# Mutating a minibinder against ribosomal protein L7ae

The target is the 50S ribosomal protein L7ae from Bacillota.

Target sequence: MNSGALWMASKVANTLGLAKRAGFVLVGSKMMDGIRTRKLSAVILATDASERTKKVVNDKCRYYEIPCYEHLSMPELSSALGFSHIAAVGITDEGFAKLAAASIEMR

Starting binder: QIDEEEAREFARLMAKYASRAMFRRLRRLARRLRAGSSGSSSSEEDDEEDEDEEDFDGEYDFDDFESAFLEILRAILQ

Here is the predicted structure of the unmutated complex.
């Protein structure tokens, strides 16, 4: 197994991997709690997440005023973070959140 | 190893959007990875040594950050 998950072609994926290694990533129920408590600076939502998942995440992010970016497929998110089958990820640090947003803009 | 030009470009982007917490945590991580070749020792001290290490209350210089992030990237990705 190579360590390709630590360095991917996508700057967004690499940003997420670094954020996780630095301890600034929340997923699953912790991410949803982070939205509700406004602990997150951004959410990245997989482009191929189910429409139900997208609606739930987008509605919560809109209500709690958390920026939500739809970027990366679920396989890409899972690979970048070392999880299986995640649909969304929350970033708790403003620096990493801004870096991720800029990386989406640059491709 | 990643392409040197890609690493430099990413480090430049990181420096542009760096936060104090982002830089501190990545630097700490990189330091641990470089020192951790015999990491069976308990490093309980790293919790208490940070307050004077933060020594930069001013704005970060982007040129200094770019080089520092590049070194951090090399440490993390090796």
């Amino acid at each position: 197994m190579n360590s390709g998950a630590l360095w991917m072609a996508s700057k967004v994926a690499n940003t997420l991997g670094l954020a996780k290694r630095a301890g600034f990533v929340l997923v699953g129920s912790k991410m949803m709690d982070g939205i509700r408590t406004r602990k997150l600076s951004a959410v990245i939502l997989a482009t191929d997440a189910s429409e139900r998942t997208k609606k739930v995440v987008n509605d919560k992010c809109r209500y709690y005023e958390i920026p939500c970016y739809e970027h990366l497929s679920m396989p890409e998110l899972s690979s970048a973070l070392g999880f299986s089958h995640i649909a969304a990820v929350g970033i708790t640090d403003e620096g990493f959140a801004k870096l991720a947003a800029a990386s989406i803009e640059m491709r | 190893q990643i392409d040197e030009e890609e690493a430099r470009e990413f480090a430049r982007l990181m420096a542009k959007y760096a936060s104090r917490a982002m830089f501190r945590r990545l630097r700490r991580l990189a330091r641990r990875l470089r020192a951790g070749s015999s990491g069976s020792s308990s490093s309980e001290e790293d919790d208490e040594e940070d307050e004077d290490e933060e020594d930069f209350d001013g704005e970060y210089d982007f040129d200094d950050f770019e080089s520092a992030f590049l070194e951090i990237l090399r440490a993390i990705l090796q």

All structures and effects of mutations described here are computed predictions, not measurements.

## Ser19 to Arg, Ala21 to Arg, Leu77 to Val

The binder's Ser19 hydrogen-bonds to target Asp93, Ala21 grazes target Phe24 and Asp93, and Leu77 rests on target Trp7. Do Arg19, Arg21 and Val77 make it stick better?

No, predicted binding is far worse, with no reliable placement on the target. Losing serine's hydrogen bond or shortening residue 77 could each contribute. The starting design remains the running best.

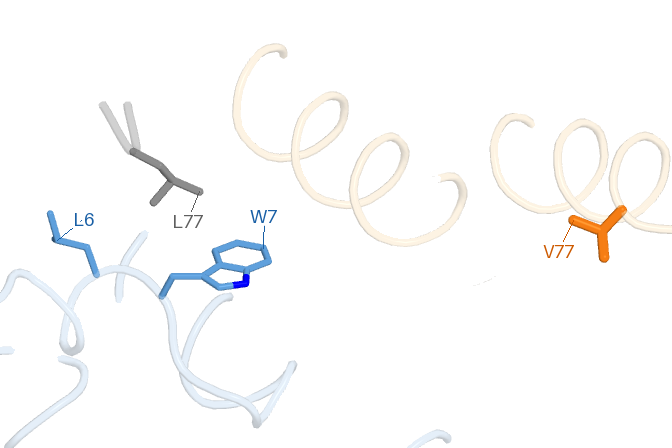
Leu77 to Val, overlaid on the earlier pose near target Leu6 and Trp7, with the old side chain gray, the new one orange and target residues blue. Here and below, any dashes link polar atoms that lie close in one sampled model; the text counts only contacts that most of the models share.

## Leu77 to Tyr

Should replacing Leu77, the loop residue against target Trp7, with tyrosine weaken binding?

No, it should bind better, and this mutant becomes the running best. Tyr77 reaches target Ala5, Leu6 and Leu18 as well as Trp7, while binder Glu6 gains a hydrogen bond to Trp7. The broad ring probably covers this hydrophobic patch more fully.

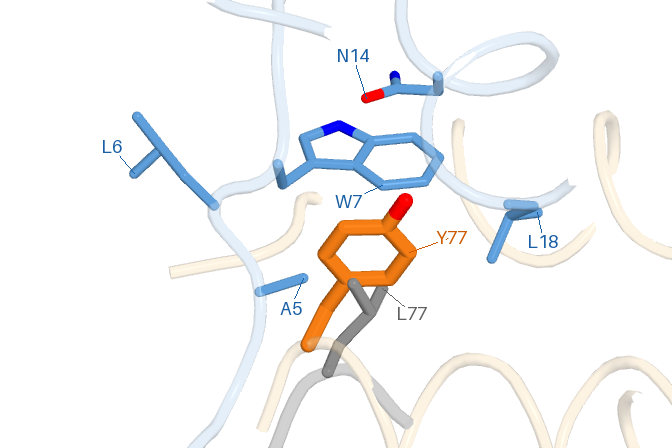
Leu77 to Tyr among target Ala5, Leu6, Trp7, Asn14 and Leu18.

## Leu29 to Asn

Leu29, in the binder's second helix, lies against target Arg21. What is the likely effect of asparagine there?

Likely a loss in binding, so Leu29 stays. Asn29 keeps the contact and adds a hydrogen bond to Arg21, but binder Ile76 loses target Leu18, and binder Leu13 shifts from target Lys11 to Leu99. An exposed hydrogen bond competes with water and may not repay the lost nonpolar packing.

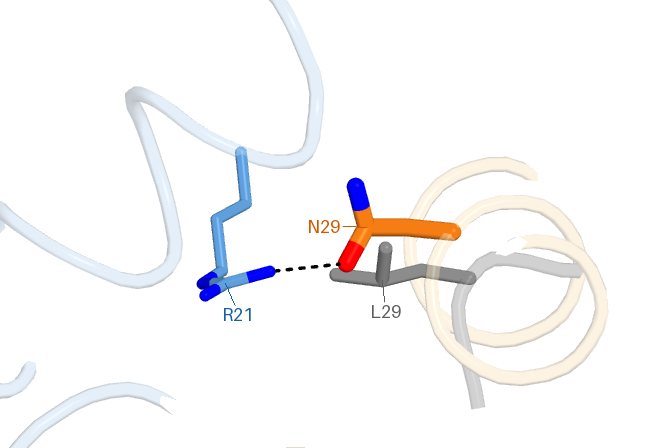
Leu29 to Asn beside target Arg21.

## Ala21 to Pro, Ile76 to Leu

Ala21, at the start of the second helix, now touches target Phe24, and Ile76, in the fourth, sits on target Leu18. Do Pro21 and Leu76 improve binding?

Yes, binding is predicted to improve, and both are carried forward. Pro21 still meets Phe24, while Leu76 lies against target Arg21. Proline may steady the start of the helix and leucine may fit its site better, but the credit cannot be divided.

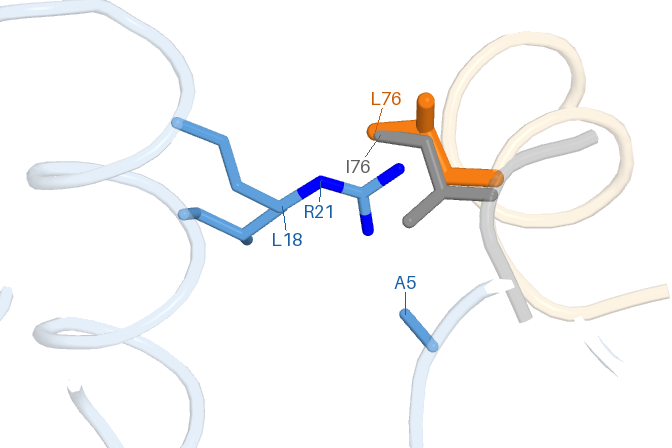
Ile76 to Leu near target Ala5, Leu18 and Arg21.

## Ile2 to Met, Arg25 to Lys, Ser37 to Leu

Ile2 touches target Trp7, Arg25 lies across target Ala22 and Phe24, and Ser37 has no lasting target contact. Should a mutant with Met2, Lys25 and Leu37 bind worse than the running best?

No, it is expected to bind better, and all three are kept. Met2 and Lys25 retain their predecessors' partners, Leu37 stays off the target, and binder Met14 regains contact with target Leu99. Such similar contacts do little to explain the gain.

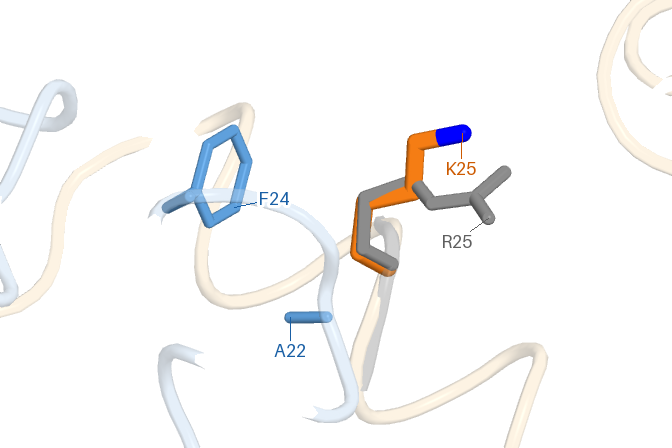
Arg25 to Lys beside target Ala22 and Phe24.

## Ala18 to Pro, Gly39 to Glu

Both positions are in binder loops, Ala18 just brushing target Gly95 and Gly39 making no regular contact. What should Pro18 and Glu39 do?

They likely cause a large loss in binding, leaving no convincing complex, and are dropped. Proline could distort the turn between the first two helices, although Glu39 cannot be ruled out.

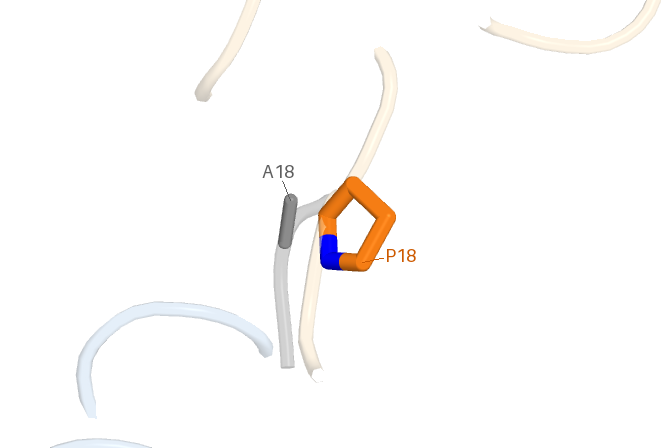
Ala18 to Pro, with no target residue close enough to draw.

## Glu9 to Asp, Asp55 to Glu

Glu9, in the first helix, forms a salt bridge with target Lys11, while loop residue Asp55 has no stable partner on the target. Does exchanging their acidic side chains help?

No, predicted binding falls sharply and the binder's position becomes uncertain. Both charges are preserved, and this mutant alone cannot show which change matters. Neither is kept.

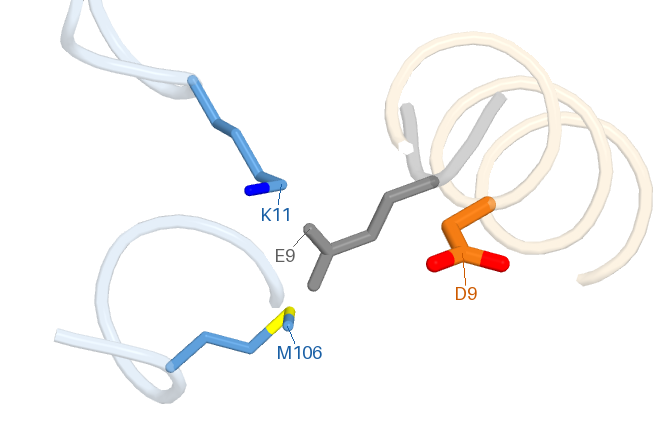
Glu9 to Asp, overlaid on the earlier pose near target Lys11 and Met106.

## Glu6 to Tyr, Tyr77 to His

Glu6 hydrogen-bonds to target Trp7, and Tyr77 covers target Ala5, Leu6, Trp7 and Leu18. Should Tyr6 with His77 bind worse?

Yes, far worse in the prediction, which finds no dependable arrangement. Both mutations alter the contacts around Trp7, and the smaller, more polar histidine may cover that patch poorly. The running best stands.

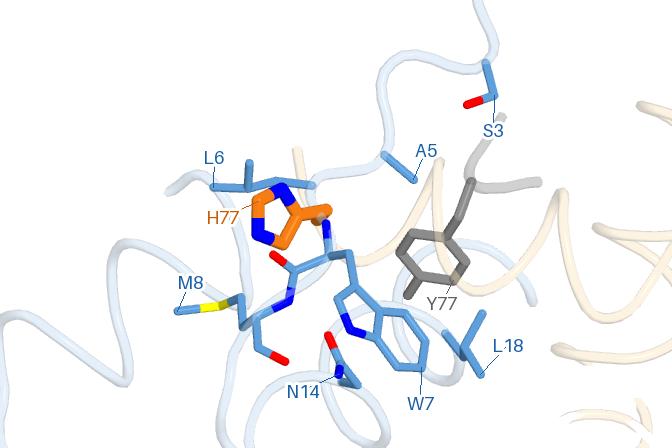
Tyr77 to His, overlaid on the earlier pose near target Ala5, Leu6, Trp7 and Leu18.

## Leu29 to Met, Asp47 to Glu, Phe65 to Leu

Leu29 contacts target Arg21 and Ala22, while Asp47 and Phe65, in the third and fourth helices, make no sustained target contact. What is the likely effect of Met29, Glu47 and Leu65?

Likely a large loss, so the mutant is discarded. The binder shifts, and none of the new residues holds the target. Binder Phe10 loses target Thr15, and binder Met14 loses target Leu18 and Leu99. Shrinking Phe65 might disturb the binder's own packing.

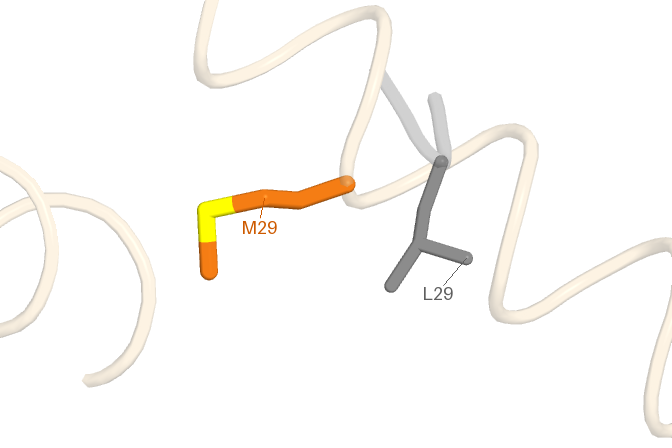
Leu29 to Met, with the old binder overlaid on the new pose and no target residue close enough to draw.

## Leu29 to Met

Does methionine alone, replacing Leu29 against target Arg21 and Ala22, make the binder stick better?

No, predicted binding stays roughly where it was, and Leu29 is retained. Met29 keeps both partners, though binder Met14 loses target Leu18. A similar nonpolar chain seems acceptable here, so the previous loss probably required Glu47, Leu65 or both.

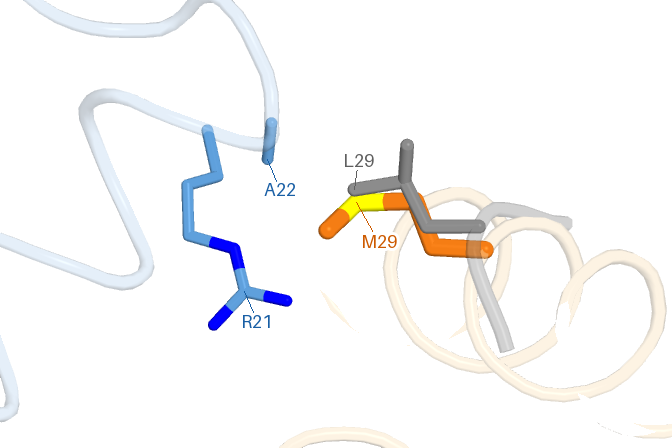
Leu29 to Met beside target Arg21 and Ala22.

## Leu13 to Lys, Met14 to Tyr

In the first helix, Leu13 meets target Lys11 and Met106, and Met14 meets target Leu18 and Leu99. Should Lys13 and Tyr14 weaken binding?

Yes, binding is expected to be much weaker, with no trustworthy docking, and both are rejected. Lys13 would bring a positive charge near target Lys11, and a rigid tyrosine may crowd the space that methionine fills.

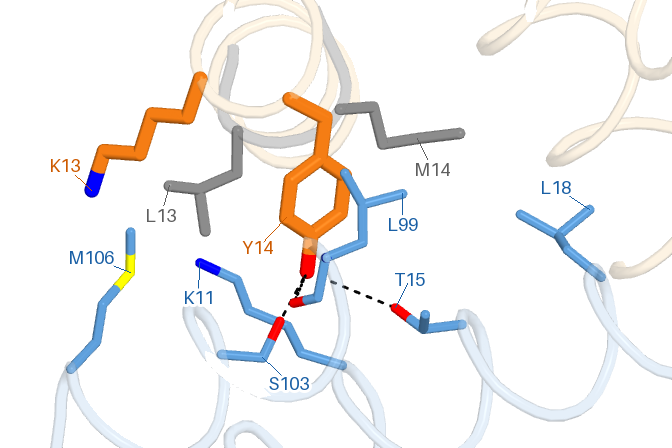
Leu13 to Lys and Met14 to Tyr near target Lys11, Leu18, Leu99 and Met106.

## Arg8 to Glu, Phe10 to Leu

Arg8 has no consistent target contact, while Phe10 nestles among target Trp7, Lys11, Asn14, Thr15, Leu18 and Leu99. What should Glu8 and Leu10 do?

They likely weaken binding greatly, and no clear complex emerges. Leucine may underfill the ring's site, though the charge reversal at position 8 could also matter. Neither is carried forward.

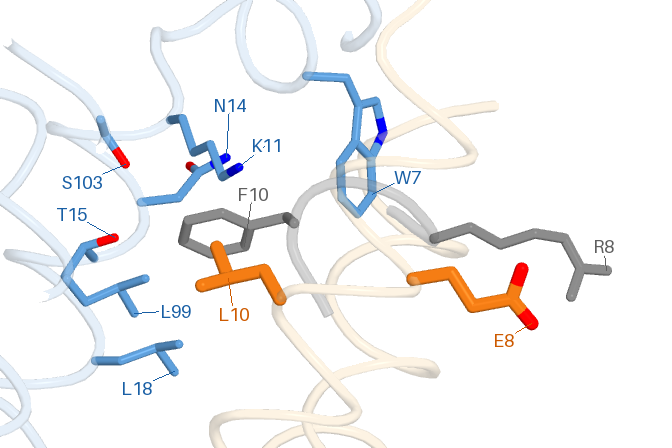
Phe10 to Leu and Arg8 to Glu, with target Trp7, Lys11, Asn14, Thr15, Leu18 and Leu99.

## Glu9 to Asp

Does shortening only Glu9, the salt-bridge partner of target Lys11, improve binding?

No, computed binding is about unchanged, and Glu9 stays. Asp9 no longer holds the target, binder Leu13 moves from target Lys11 to Leu99, and binder Leu73 picks up target Trp7. The salt bridge appears dispensable, so the earlier paired loss points to Glu55 or the combination.

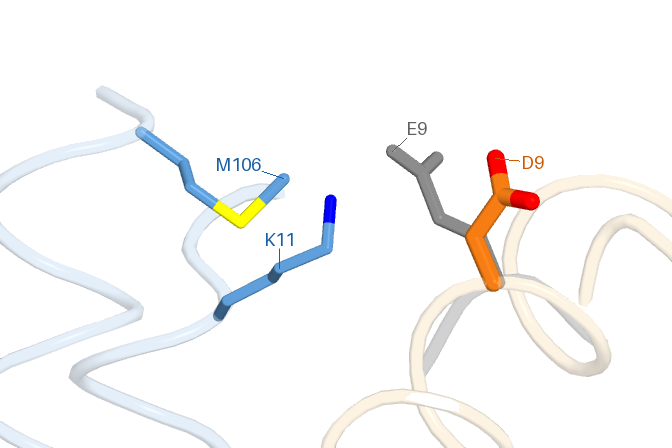
Glu9 to Asp near target Lys11 and Met106.

## Tyr17 to Phe, Lys25 to Phe, Leu76 to Met

Tyr17 lies on target Lys98, Leu99 and Ala102, and Lys25 on target Ala22 and Phe24. Leu76 touches target Arg21 and hydrogen-bonds to it through the backbone. Should Phe17, Phe25 and Met76 bind worse?

Yes, the prediction is far worse, without a credible binding position. The missing hydroxyl, the new ring at 25 or the reshaped residue 76 could each be responsible. All are dropped.

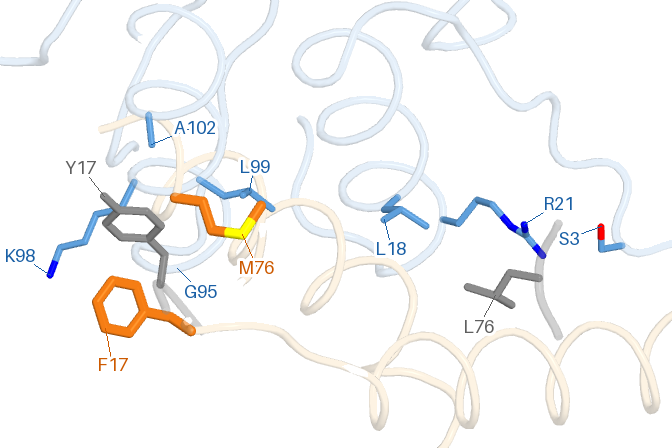
Tyr17 to Phe and Leu76 to Met, overlaid on the earlier pose near target Arg21, Lys98, Leu99 and Ala102.

## Met22 to Ile, Leu29 to Trp, Leu33 to Glu

Along the second helix, Met22 contacts target Gly95 and Phe96, Leu29 target Arg21 and Ala22, and Leu33 target Ser3. What is the likely effect of Ile22, Trp29 and Glu33?

Likely a severe loss, with the binder's placement unresolved. Branching, bulk and charge arrive together on one nonpolar face, and any could spoil its fit. The running best is unchanged.

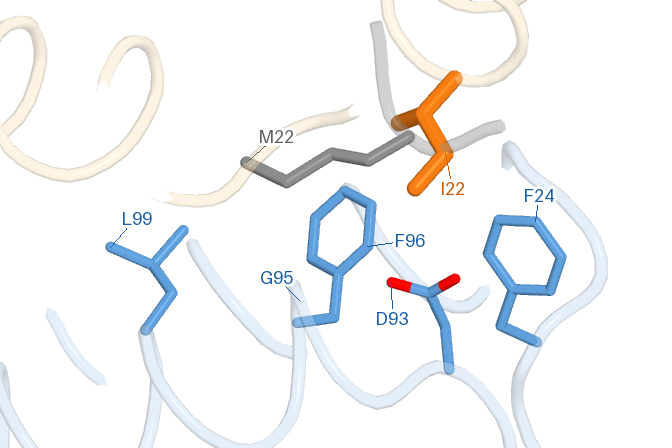
Met22 to Ile near target Phe24, Gly95, Phe96 and Leu99.

## Leu76 to Trp

Does tryptophan in place of Leu76, against target Arg21, make the binder stick better?

No, predicted binding is far worse and no reliable complex forms, so leucine stays. Tryptophan can stack on arginine, but its double ring is probably too bulky for a site that accepts isoleucine and leucine.

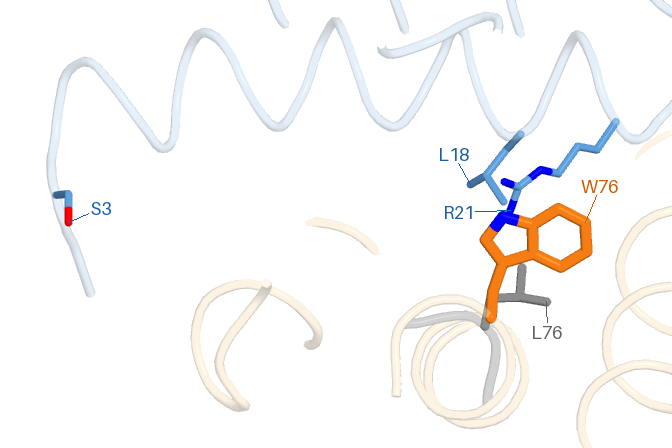
Leu76 to Trp near target Ser3, Leu18 and Arg21.

## Met14 to Leu

Met14 touches target Leu18 and Leu99. Should leucine there bind worse than the running best?

Yes, it is predicted to bind worse, and Met14 is retained. Leu14 keeps both partners, and binder Glu6 even gains packing against target Trp7, so the contacts do not explain the loss. Methionine's unbranched, flexible chain may simply fit more closely.

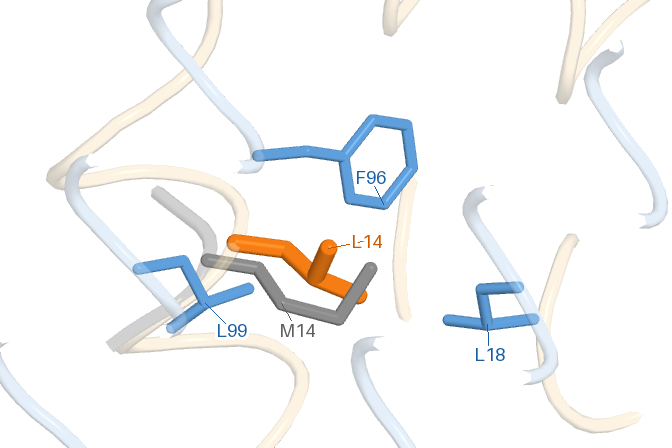
Met14 to Leu among target Leu18, Phe96 and Leu99.

## Leu76 to Lys

What is the likely effect of lysine replacing Leu76 next to target Arg21?

Likely a large loss, with no settled position for the binder, and the mutation is discarded. Lysine probably brings repulsion from Arg21 while giving up leucine's compact hydrophobic shape.

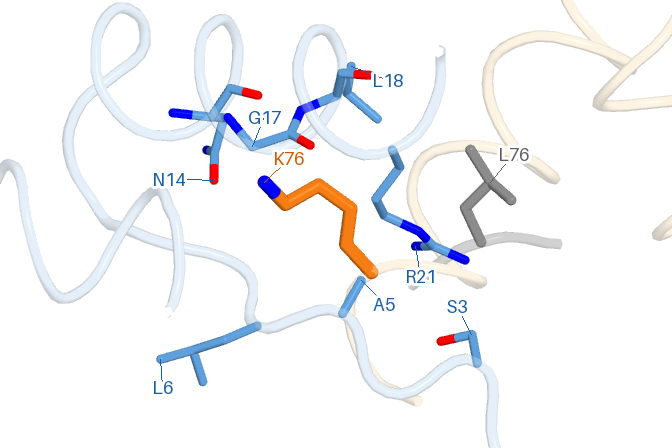
Leu76 to Lys, overlaid on the earlier pose near target Asn14, Leu18 and Arg21.

## Leu33 to Trp, Gly39 to Ile, Tyr77 to Arg

Leu33 touches target Ser3, Gly39 has no lasting contact, and Tyr77 spans target Ala5, Leu6, Trp7 and Leu18. Do Trp33, Ile39 and Arg77 improve binding?

No, expected binding is much worse and the docking is uncertain, so none is kept. Arginine may suit tyrosine's hydrophobic patch poorly, but its effect cannot be separated from the others.

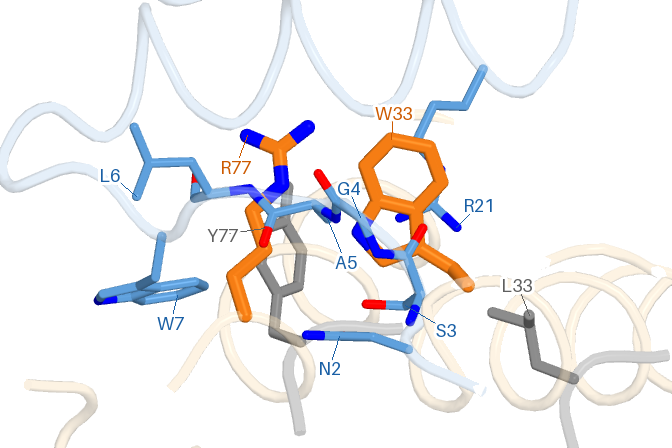
Tyr77 to Arg and Leu33 to Trp, overlaid on the earlier pose near target Ser3, Ala5, Leu6 and Trp7.

## What the target wants from a binder

The best design overall carries Met2, Pro21, Lys25, Leu37, Leu76 and Tyr77. It has a confidently modelled interface and is predicted to bind far better than the starting design.

Final binder: QMDEEEAREFARLMAKYASRPMFRKLRRLARRLRAGLSGSSSSEEDDEEDEDEEDFDGEYDFDDFESAFLEILRALYQ

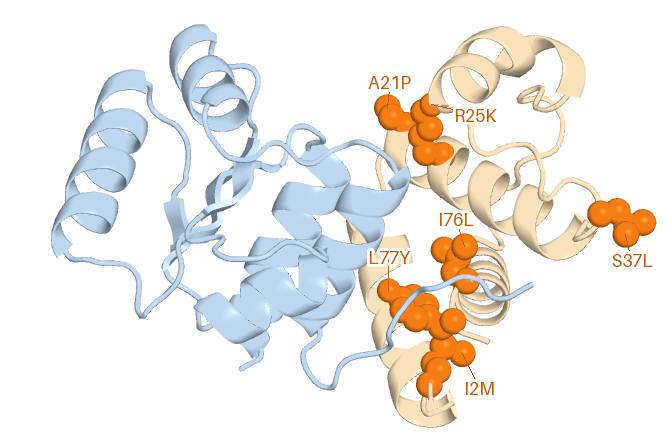
The final complex, with the target pale blue, the binder pale orange and side chains that differ from the start as orange spheres.

The predictions favor closely fitted, mostly nonpolar coverage of the target surface around Trp7, Leu18, Phe96 and Leu99. The binder's first helix supplies Phe10, Leu13, Met14 and Tyr17, with methionine preferred over leucine at 14. Its second helix places Met22 and Leu26 on target Phe96, and Pro21 and Lys25 on target Phe24. Tyrosine at binder position 77, spreading over the patch around target Trp7, is the only gain traced to a single mutation.

Beside target Arg21, the predictions favor medium-sized hydrophobic side chains: leucine or methionine at binder position 29, and leucine at 76. They argue against asparagine at 29 and against tryptophan or lysine at 76.

Polar contacts are less decisive where tested alone, since losing binder Glu9's salt bridge costs little and Asn29's extra hydrogen bond accompanies a predicted loss. The hydrogen bonds from binder Glu6 to target Trp7 and binder Ser19 to target Asp93 persist, but their worth is never isolated. Mutations away from the interface also call for caution, as even conservative ones accompany large predicted losses.